A surface rich in leucine, valine and phenylalanine offers a binder plenty to bury but little to steer by, because nonpolar contacts lack the directionality of hydrogen bonds. The binder has to match its shape while accommodating the polar groups scattered across it. This is the problem posed by a largely helical site on an ArsR family transcriptional regulator from Bacillales. Every structure and change in binding described here is a model's prediction, and none is measured.

The target sequence is: MENFECRNTEVVLEKFQVVTPIFQALGDENRQQIIMLLLESKQMNVTQITDKMEISRPAVSHHLKILRQAELIVSDRHGKEIFYSIIAGEFLKQVKDLLQAIESNY

The starting minibinder, 86 residues long, is: MKKEVKEVFEKIVKIVLSDDDDDKKINQLIKSGPPPARKALKIGVVLVKIIKDNFKKKGKDLKSEDFKKELKKIGLFLFFKPLFFQ

Backbone model:
Amino acid sequence: MENFECRNTEVVLEKFQVVTPIFQALGDENRQQIIMLLLESKQMNVTQITDKMEISRPAVSHHLKILRQAELIVSDRHGKEIFYSIIAGEFLKQVKDLLQAIESNY
Amino acid sequence: MKKEVKEVFEKIVKIVLSDDDDDKKINQLIKSGPPPARKALKIGVVLVKIIKDNFKKKGKDLKSEDFKKELKKIGLFLFFKPLFFQ
Repeated sequence: MENFECRNTEVVLEKFQVVTPIFQALGDENRQQIIMLLLESKQMNVTQITDKMEISRPAVSHHLKILRQAELIVSDRHGKEIFYSIIAGEFLKQVKDLLQAIESNY
Repeated sequence: MKKEVKEVFEKIVKIVLSDDDDDKKINQLIKSGPPPARKALKIGVVLVKIIKDNFKKKGKDLKSEDFKKELKKIGLFLFFKPLFFQ
């Protein structure tokens, strides 16, 4: 493949704009890492997340609040612990739709 | 792998944004990178070209913070792709 023309650039641009709020919330490297951890582990509490990061527990909690307010993660109480997980439905669909649009026209 | 892919993508972006936007040079850079990343790098090139052309159509500056934000989104999208489709 020696050129990078895409037949439906308007569709790709539209779908790239749809995912913009998702990736604006992920503009911080720490929030990116938290999302990657939650994609791999299904759910984690703050201690488990902090153990895999190089920032303080309060900073992790701050980032989790931002991600929850952006509706990228949900919290659920299990006894004394609060566990966080990805809201998988619409977010993942929007990302998959963009990827499929690029690959279909590429 | 992440560092190596990021370095290749940054070189590609410089070519795409230059007056000497050359698909042959871009393909050579993609081939020089890790084989598992080649498809992702090709997708990244398509996105950079589409976003660049859209900014030019609207008369927007390619040195603006808005354009830099679009490039960052492309990078994030490419590095999350393997996790979404495993």

Each variant makes one swap in the reference, the best design so far, and is compared with it.

The swap F77T is predicted to bind more weakly than the starting design. Phe77, in helix 4 of the binder, lies against target residues Phe23, Val95, Leu98 and Leu99, whereas the threonine variant cannot be placed reliably. A small, partly polar side chain probably leaves too much of this hydrophobic patch uncovered.

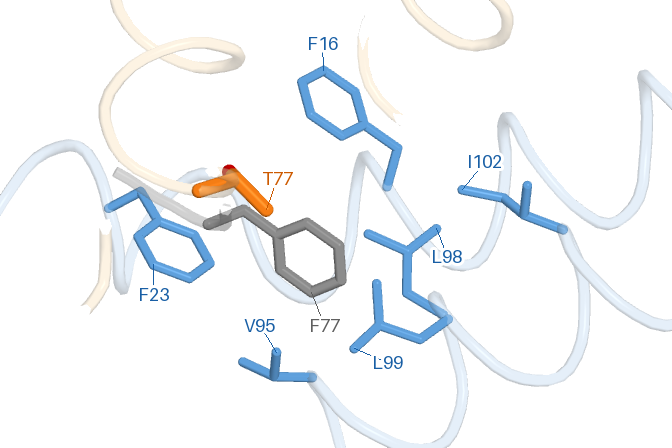
F77T is shown with the old side chain in gray, the new one in orange, and target residues including Phe23, Val95, Leu98 and Leu99 in blue. Here and below, any dashes link polar atoms that lie close in one sampled model; the text goes by what most predictions agree on, which may be fewer bonds.

I74N, also in helix 4, underperforms in silico by a wide margin. Ile74 touches the target's Phe16, and with asparagine the model finds no dependable binding arrangement. The likely cost is that of taking an amide out of water and setting it beside a ring that cannot replace its hydrogen bonds.

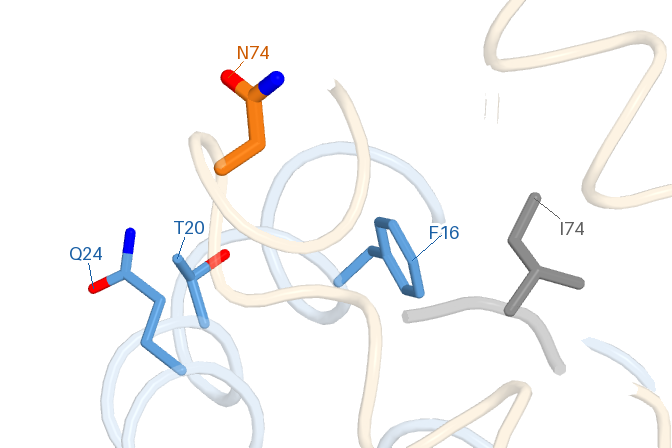
I74N is laid onto the earlier design's pose, near target residues Phe16, Thr20 and Gln24.

With F84L, predicted binding is essentially unchanged. Phe84, late in helix 4, contacts target residues Phe91, Leu92 and Val95, while leucine has no consistent partner. New contacts from binder Phe80 to target Phe91 and from binder Leu83 to target Val95 may offset the losses. The reference keeps phenylalanine.

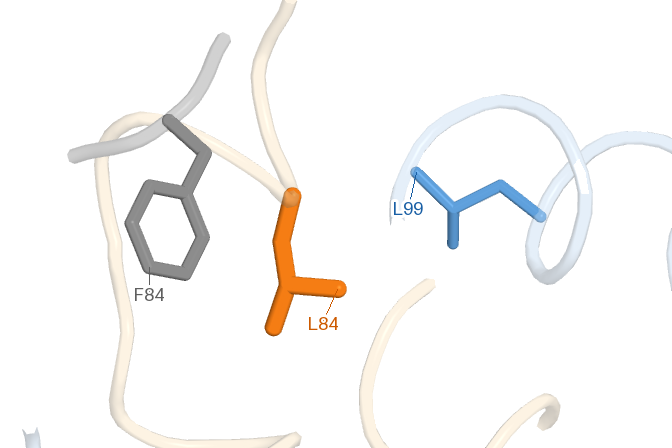
F84L appears beside target Leu99, with the old binder laid onto the new pose.

F85Y, in the adjoining loop, performs on a par with the reference in silico and is not adopted. Phe85 rests on target Lys96 and Leu99, but tyrosine makes no lasting contact. Neighboring residues gain some contacts and lose others, with binder Pro82 replacing Leu83 against target Leu39, which suggests that this end of the binder can rearrange at little cost.

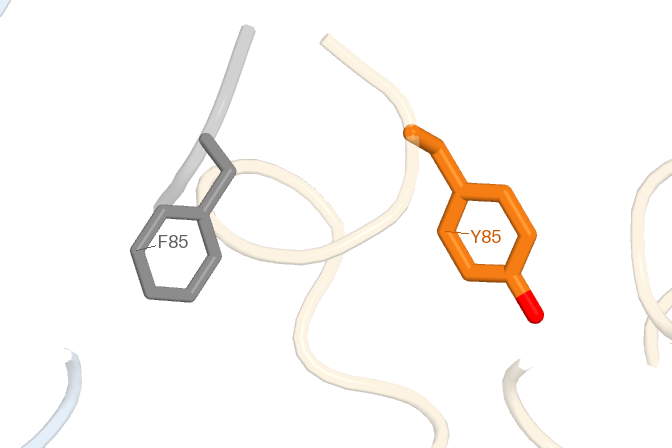
F85Y is shown with the old binder laid onto the new pose and no target residue near enough to draw.

F80V leaves predicted binding about where it was. Phe80 in helix 4 spans target Phe23, Leu26, Gln32 and Met36, and valine retains only Phe23 and Leu26. Gains elsewhere, including binder Ile43 against target Leu99 and binder Phe84 against target Ile35, may compensate for the shorter reach. The starting design remains the reference.

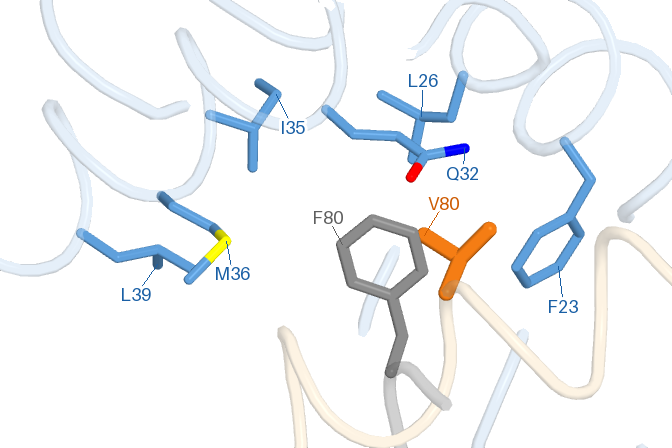
F80V is shown among target residues including Phe23, Leu26, Gln32 and Met36.

The K81L variant is predicted to bind more tightly and becomes the reference. Both side chains at this helix 4 position meet target Leu99, but leucine does so without bringing a charge near the nonpolar surface, a plausible source of the gain. Binder Ile43 also reaches Leu99, and binder Phe79 reaches target Met36, while binder Lys39 loses its packing against target Glu103.

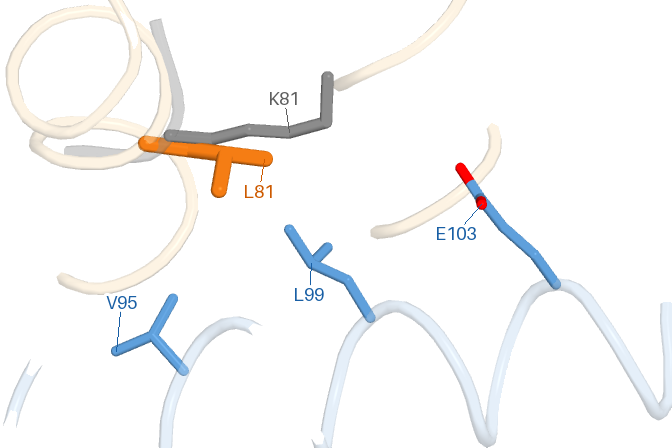
K81L is shown with target residues Val95, Leu99 and Glu103.

K73V outperforms this new reference in silico and is carried forward. Lys73 in helix 4 lies along target Phe16, Thr20 and Phe23 and hydrogen bonds to Thr20. Valine keeps only the packing on Phe16 and Thr20, and the hydrogen bond from binder Lys72 to the backbone of target Gly27 also disappears. These bonds may be worth less than the removal of a partly buried charge.

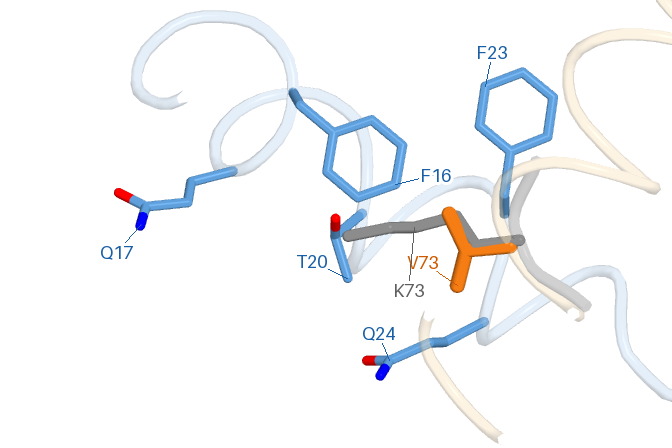
K73V is shown with target residues including Phe16, Thr20 and Phe23.

In helix 3, K39R makes no appreciable difference to predicted binding. Arginine forms a salt bridge with target Glu103 just as lysine does, so either positive charge appears to serve. Lysine stays.

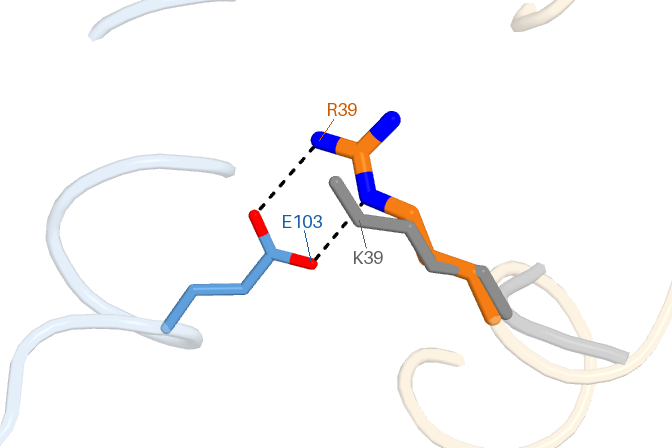
K39R is shown beside target Glu103.

Tighter binding is predicted for F77Y, which joins K81L and K73V in the reference. Before the swap, Phe77 contacts target Phe23, Leu98 and Leu99. Tyrosine sits against Phe23, Val95 and Leu98 and adds hydrogen bonds to the target backbone at Val95 and Leu99. Threonine also carries a hydroxyl, so the advantage probably lies in a ring that both covers the patch and delivers the hydroxyl to its partners.

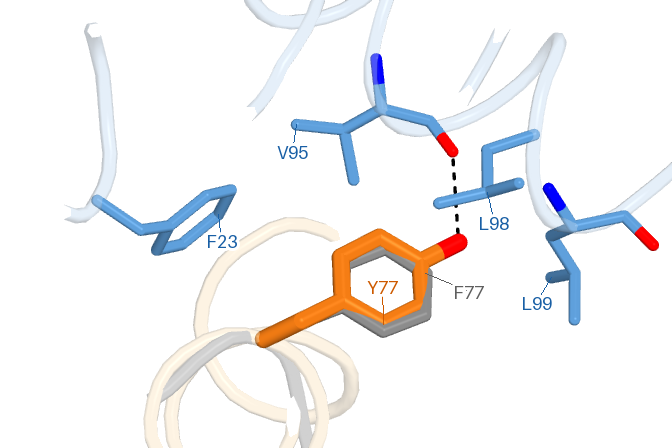
F77Y is shown with target residues Phe23, Val95, Leu98 and Leu99.

Repeated on this reference, I74N is predicted to bind far more weakly. The isoleucine contact with target Phe16 again gives way to an uncertain placement of the binder. The gains made nearby evidently do not make an amide tolerable here.

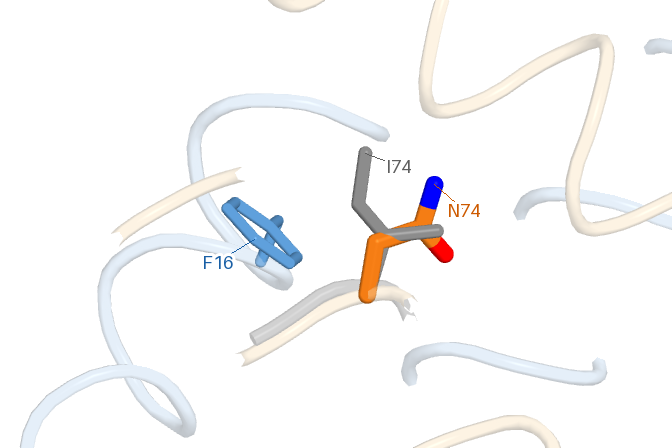
I74N is shown next to target Phe16.

N54D, in helix 3, underperforms severely in silico. Asn54 touches target Leu13, but the variant docks differently, with Asp54 beside target Ala88 and Leu92. Since the two side chains are nearly the same size, the added negative charge is the likely cause, perhaps because it is costly to bury against Leu13.

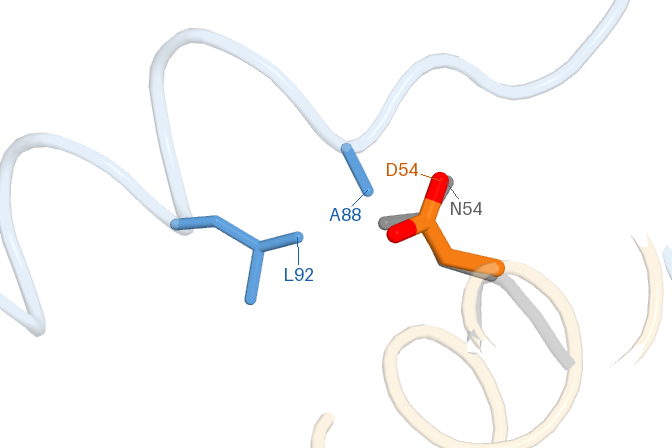
N54D appears with target Ala88 and Leu92, the old binder being laid onto the new pose.

F80L is predicted to bind much more weakly. Phe80 now covers target Phe23, Leu26, Gln32 and Ile35, and the leucine variant has no trustworthy pose. Lost bulk alone cannot explain this, since the smaller valine was tolerated in the starting design. Either leucine's shape fits poorly or the intervening swaps have made the ring more important, and these variants cannot distinguish the two.

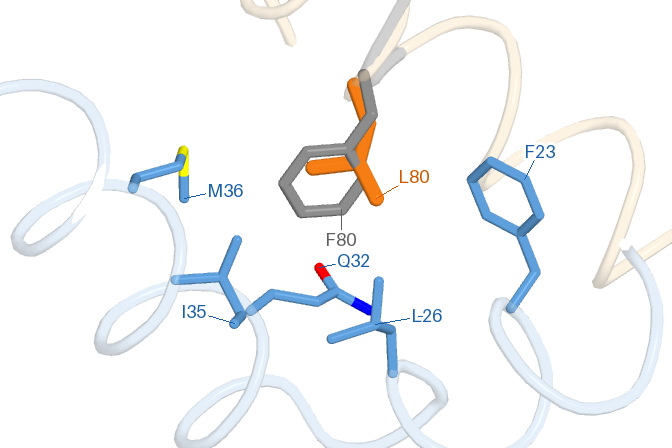
F80L is shown among target residues Phe23, Leu26, Gln32, Ile35 and Met36.

The charge reversal K24E, in helix 2, is roughly neutral in silico and is not kept. Lys24 only grazes target Met1, and glutamate has no persistent contact. At this edge of the interface, either charge can presumably stay in water.

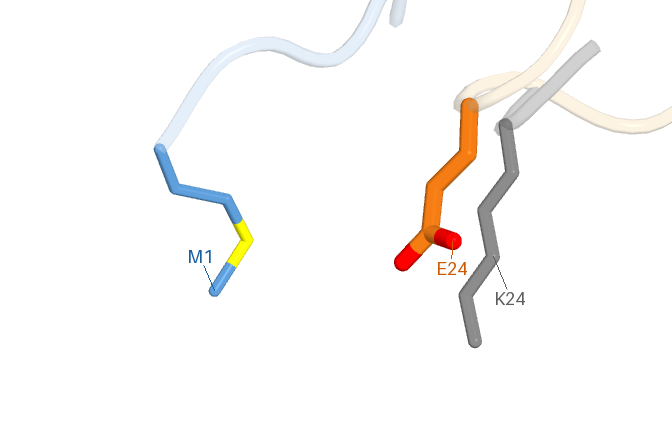
K24E is shown near target Met1.

With Y77A, the binder is predicted to bind far more weakly. Alanine still touches target Phe23 but gives up the packing on Val95 and Leu98 along with the backbone hydrogen bonds. New contacts from binder Leu47 to target Phe16 and binder Leu83 to target Leu39 do not make up the difference. As with threonine, the result points to a need for a large ring.

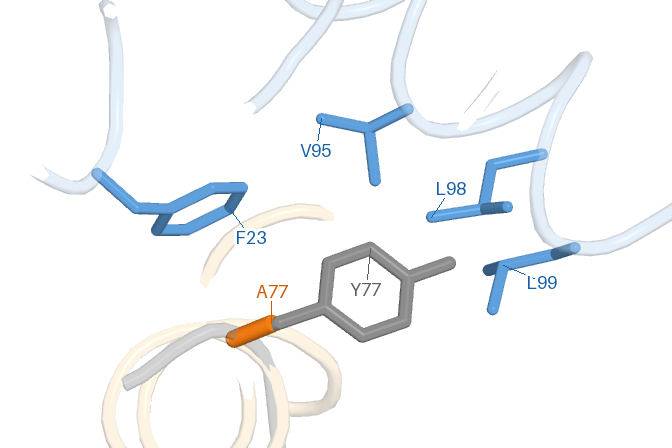
Y77A is shown with target residues Phe23, Val95, Leu98 and Leu99.

L76M, in helix 4, greatly underperforms the reference in silico. Methionine keeps leucine's contacts with target Phe23 and Gln32 and adds Leu26. Elsewhere, binder Phe85 replaces Leu81 against target Leu99, and binder Phe84 loses target Phe23. Disturbed packing along the helix may contribute, but the contacts do not account for so large a drop.

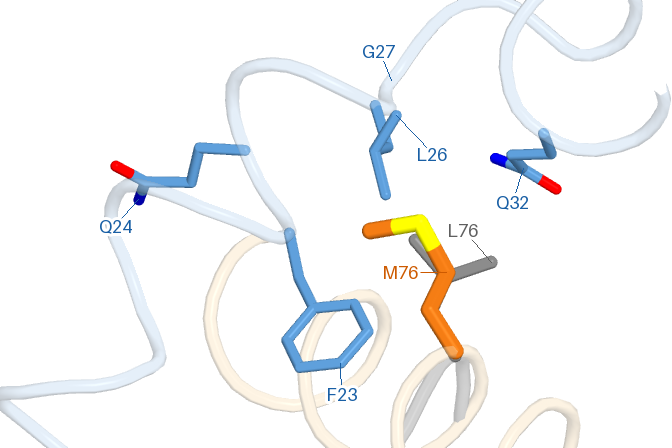
L76M is shown with target residues including Phe23, Leu26 and Gln32.

Much weaker binding is predicted for E70F. Glu70 in helix 4 only brushes target Phe16 and Thr20, whereas phenylalanine settles against Phe16. Meanwhile, binder Tyr77 trades its packing on target Val95 for Leu99 and loses its backbone hydrogen bonds. The new ring may shift the helix, gaining a peripheral contact at the expense of more valuable ones.

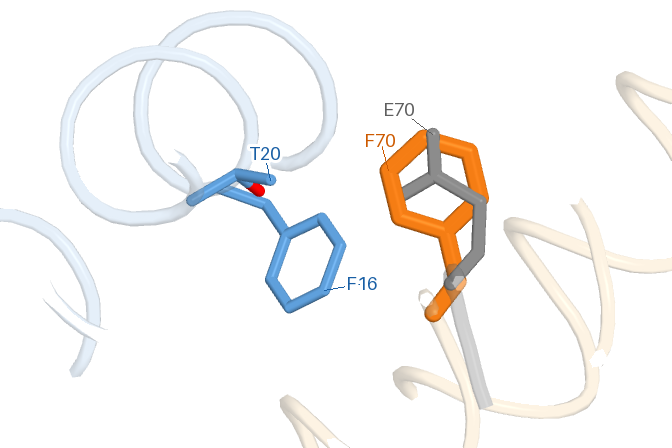
E70F is shown beside target Phe16 and Thr20.

The helix 3 swap L47F underperforms heavily in silico. Leu47 contacts target Ile102, and with phenylalanine the model cannot settle on a pose. The larger, rigid ring may crowd the interface or the binder's own core, although no reliable structure is available to confirm this.

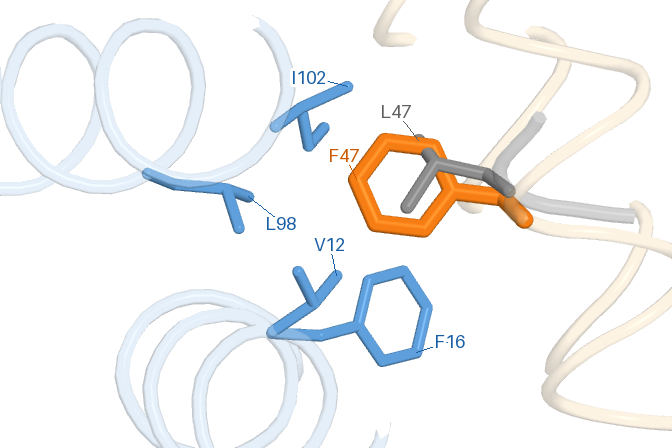
L47F is shown with target residues Val12, Phe16, Leu98 and Ile102.

Made in the current reference, F84L is predicted to bind more weakly. Phe84 here reaches target Phe23, Leu39, Phe91 and Leu92, while leucine holds only Phe91 and Leu92. The same swap was neutral in the starting design, where neighbors picked up new contacts. None does so now, which suggests that the value of this ring depends on the surrounding interface.

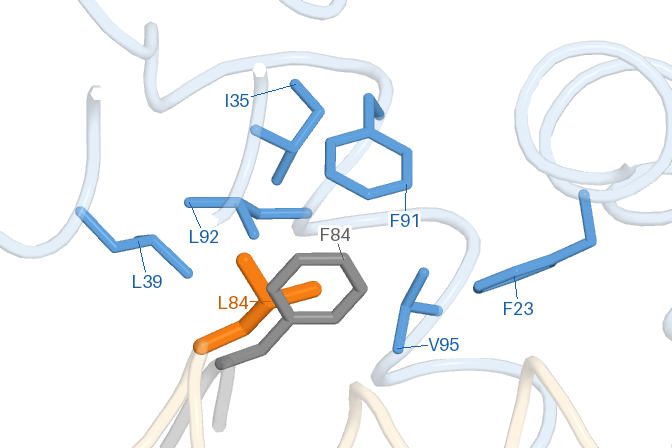
F84L is shown among target residues including Phe23, Leu39, Phe91 and Leu92.

The best design overall combines K73V, F77Y and K81L. It far outperforms the starting design in silico, and its interface is predicted with confidence.

Its sequence is: MKKEVKEVFEKIVKIVLSDDDDDKKINQLIKSGPPPARKALKIGVVLVKIIKDNFKKKGKDLKSEDFKKELKVIGLYLFFLPLFFQ

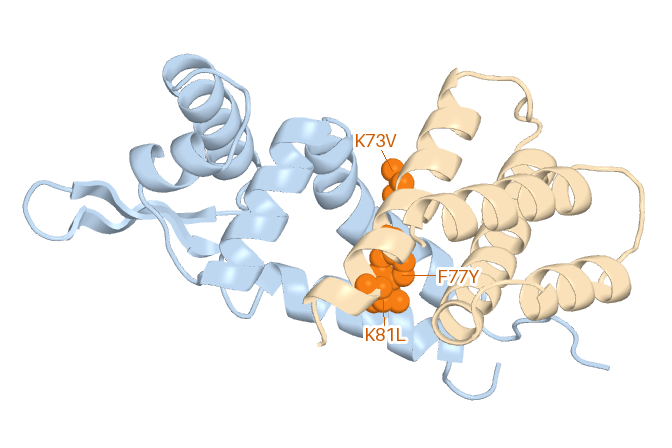
The whole final complex is shown with the target in pale blue, the binder in pale orange and the side chains changed by K73V, F77Y and K81L as orange spheres.

The predictions favor a binder that presents a largely nonpolar face along helix 4. Position 77 does best with tyrosine, whose ring covers target Phe23, Val95 and Leu98 while the residue hydrogen bonds to the target backbone. Aliphatic side chains are favored around it: valine over lysine at 73 and isoleucine over asparagine at 74, both against target Phe16, leucine over methionine at 76, and leucine over lysine at 81, against target Leu99. In this setting, phenylalanine is preferred to leucine at both 80 and 84.

On helix 3, the predictions favor leucine at 47 and neutral asparagine at 54, while lysine or arginine at 39 can pair with target Glu103. Helices 2 and 3 also enclose target Phe4 in the model, although no swap tests those contacts. The changes they disfavor are a small side chain at 77, an amide at 74, a negative charge at 54, and added aromatic bulk at 47 or 70, even when it brings a new contact.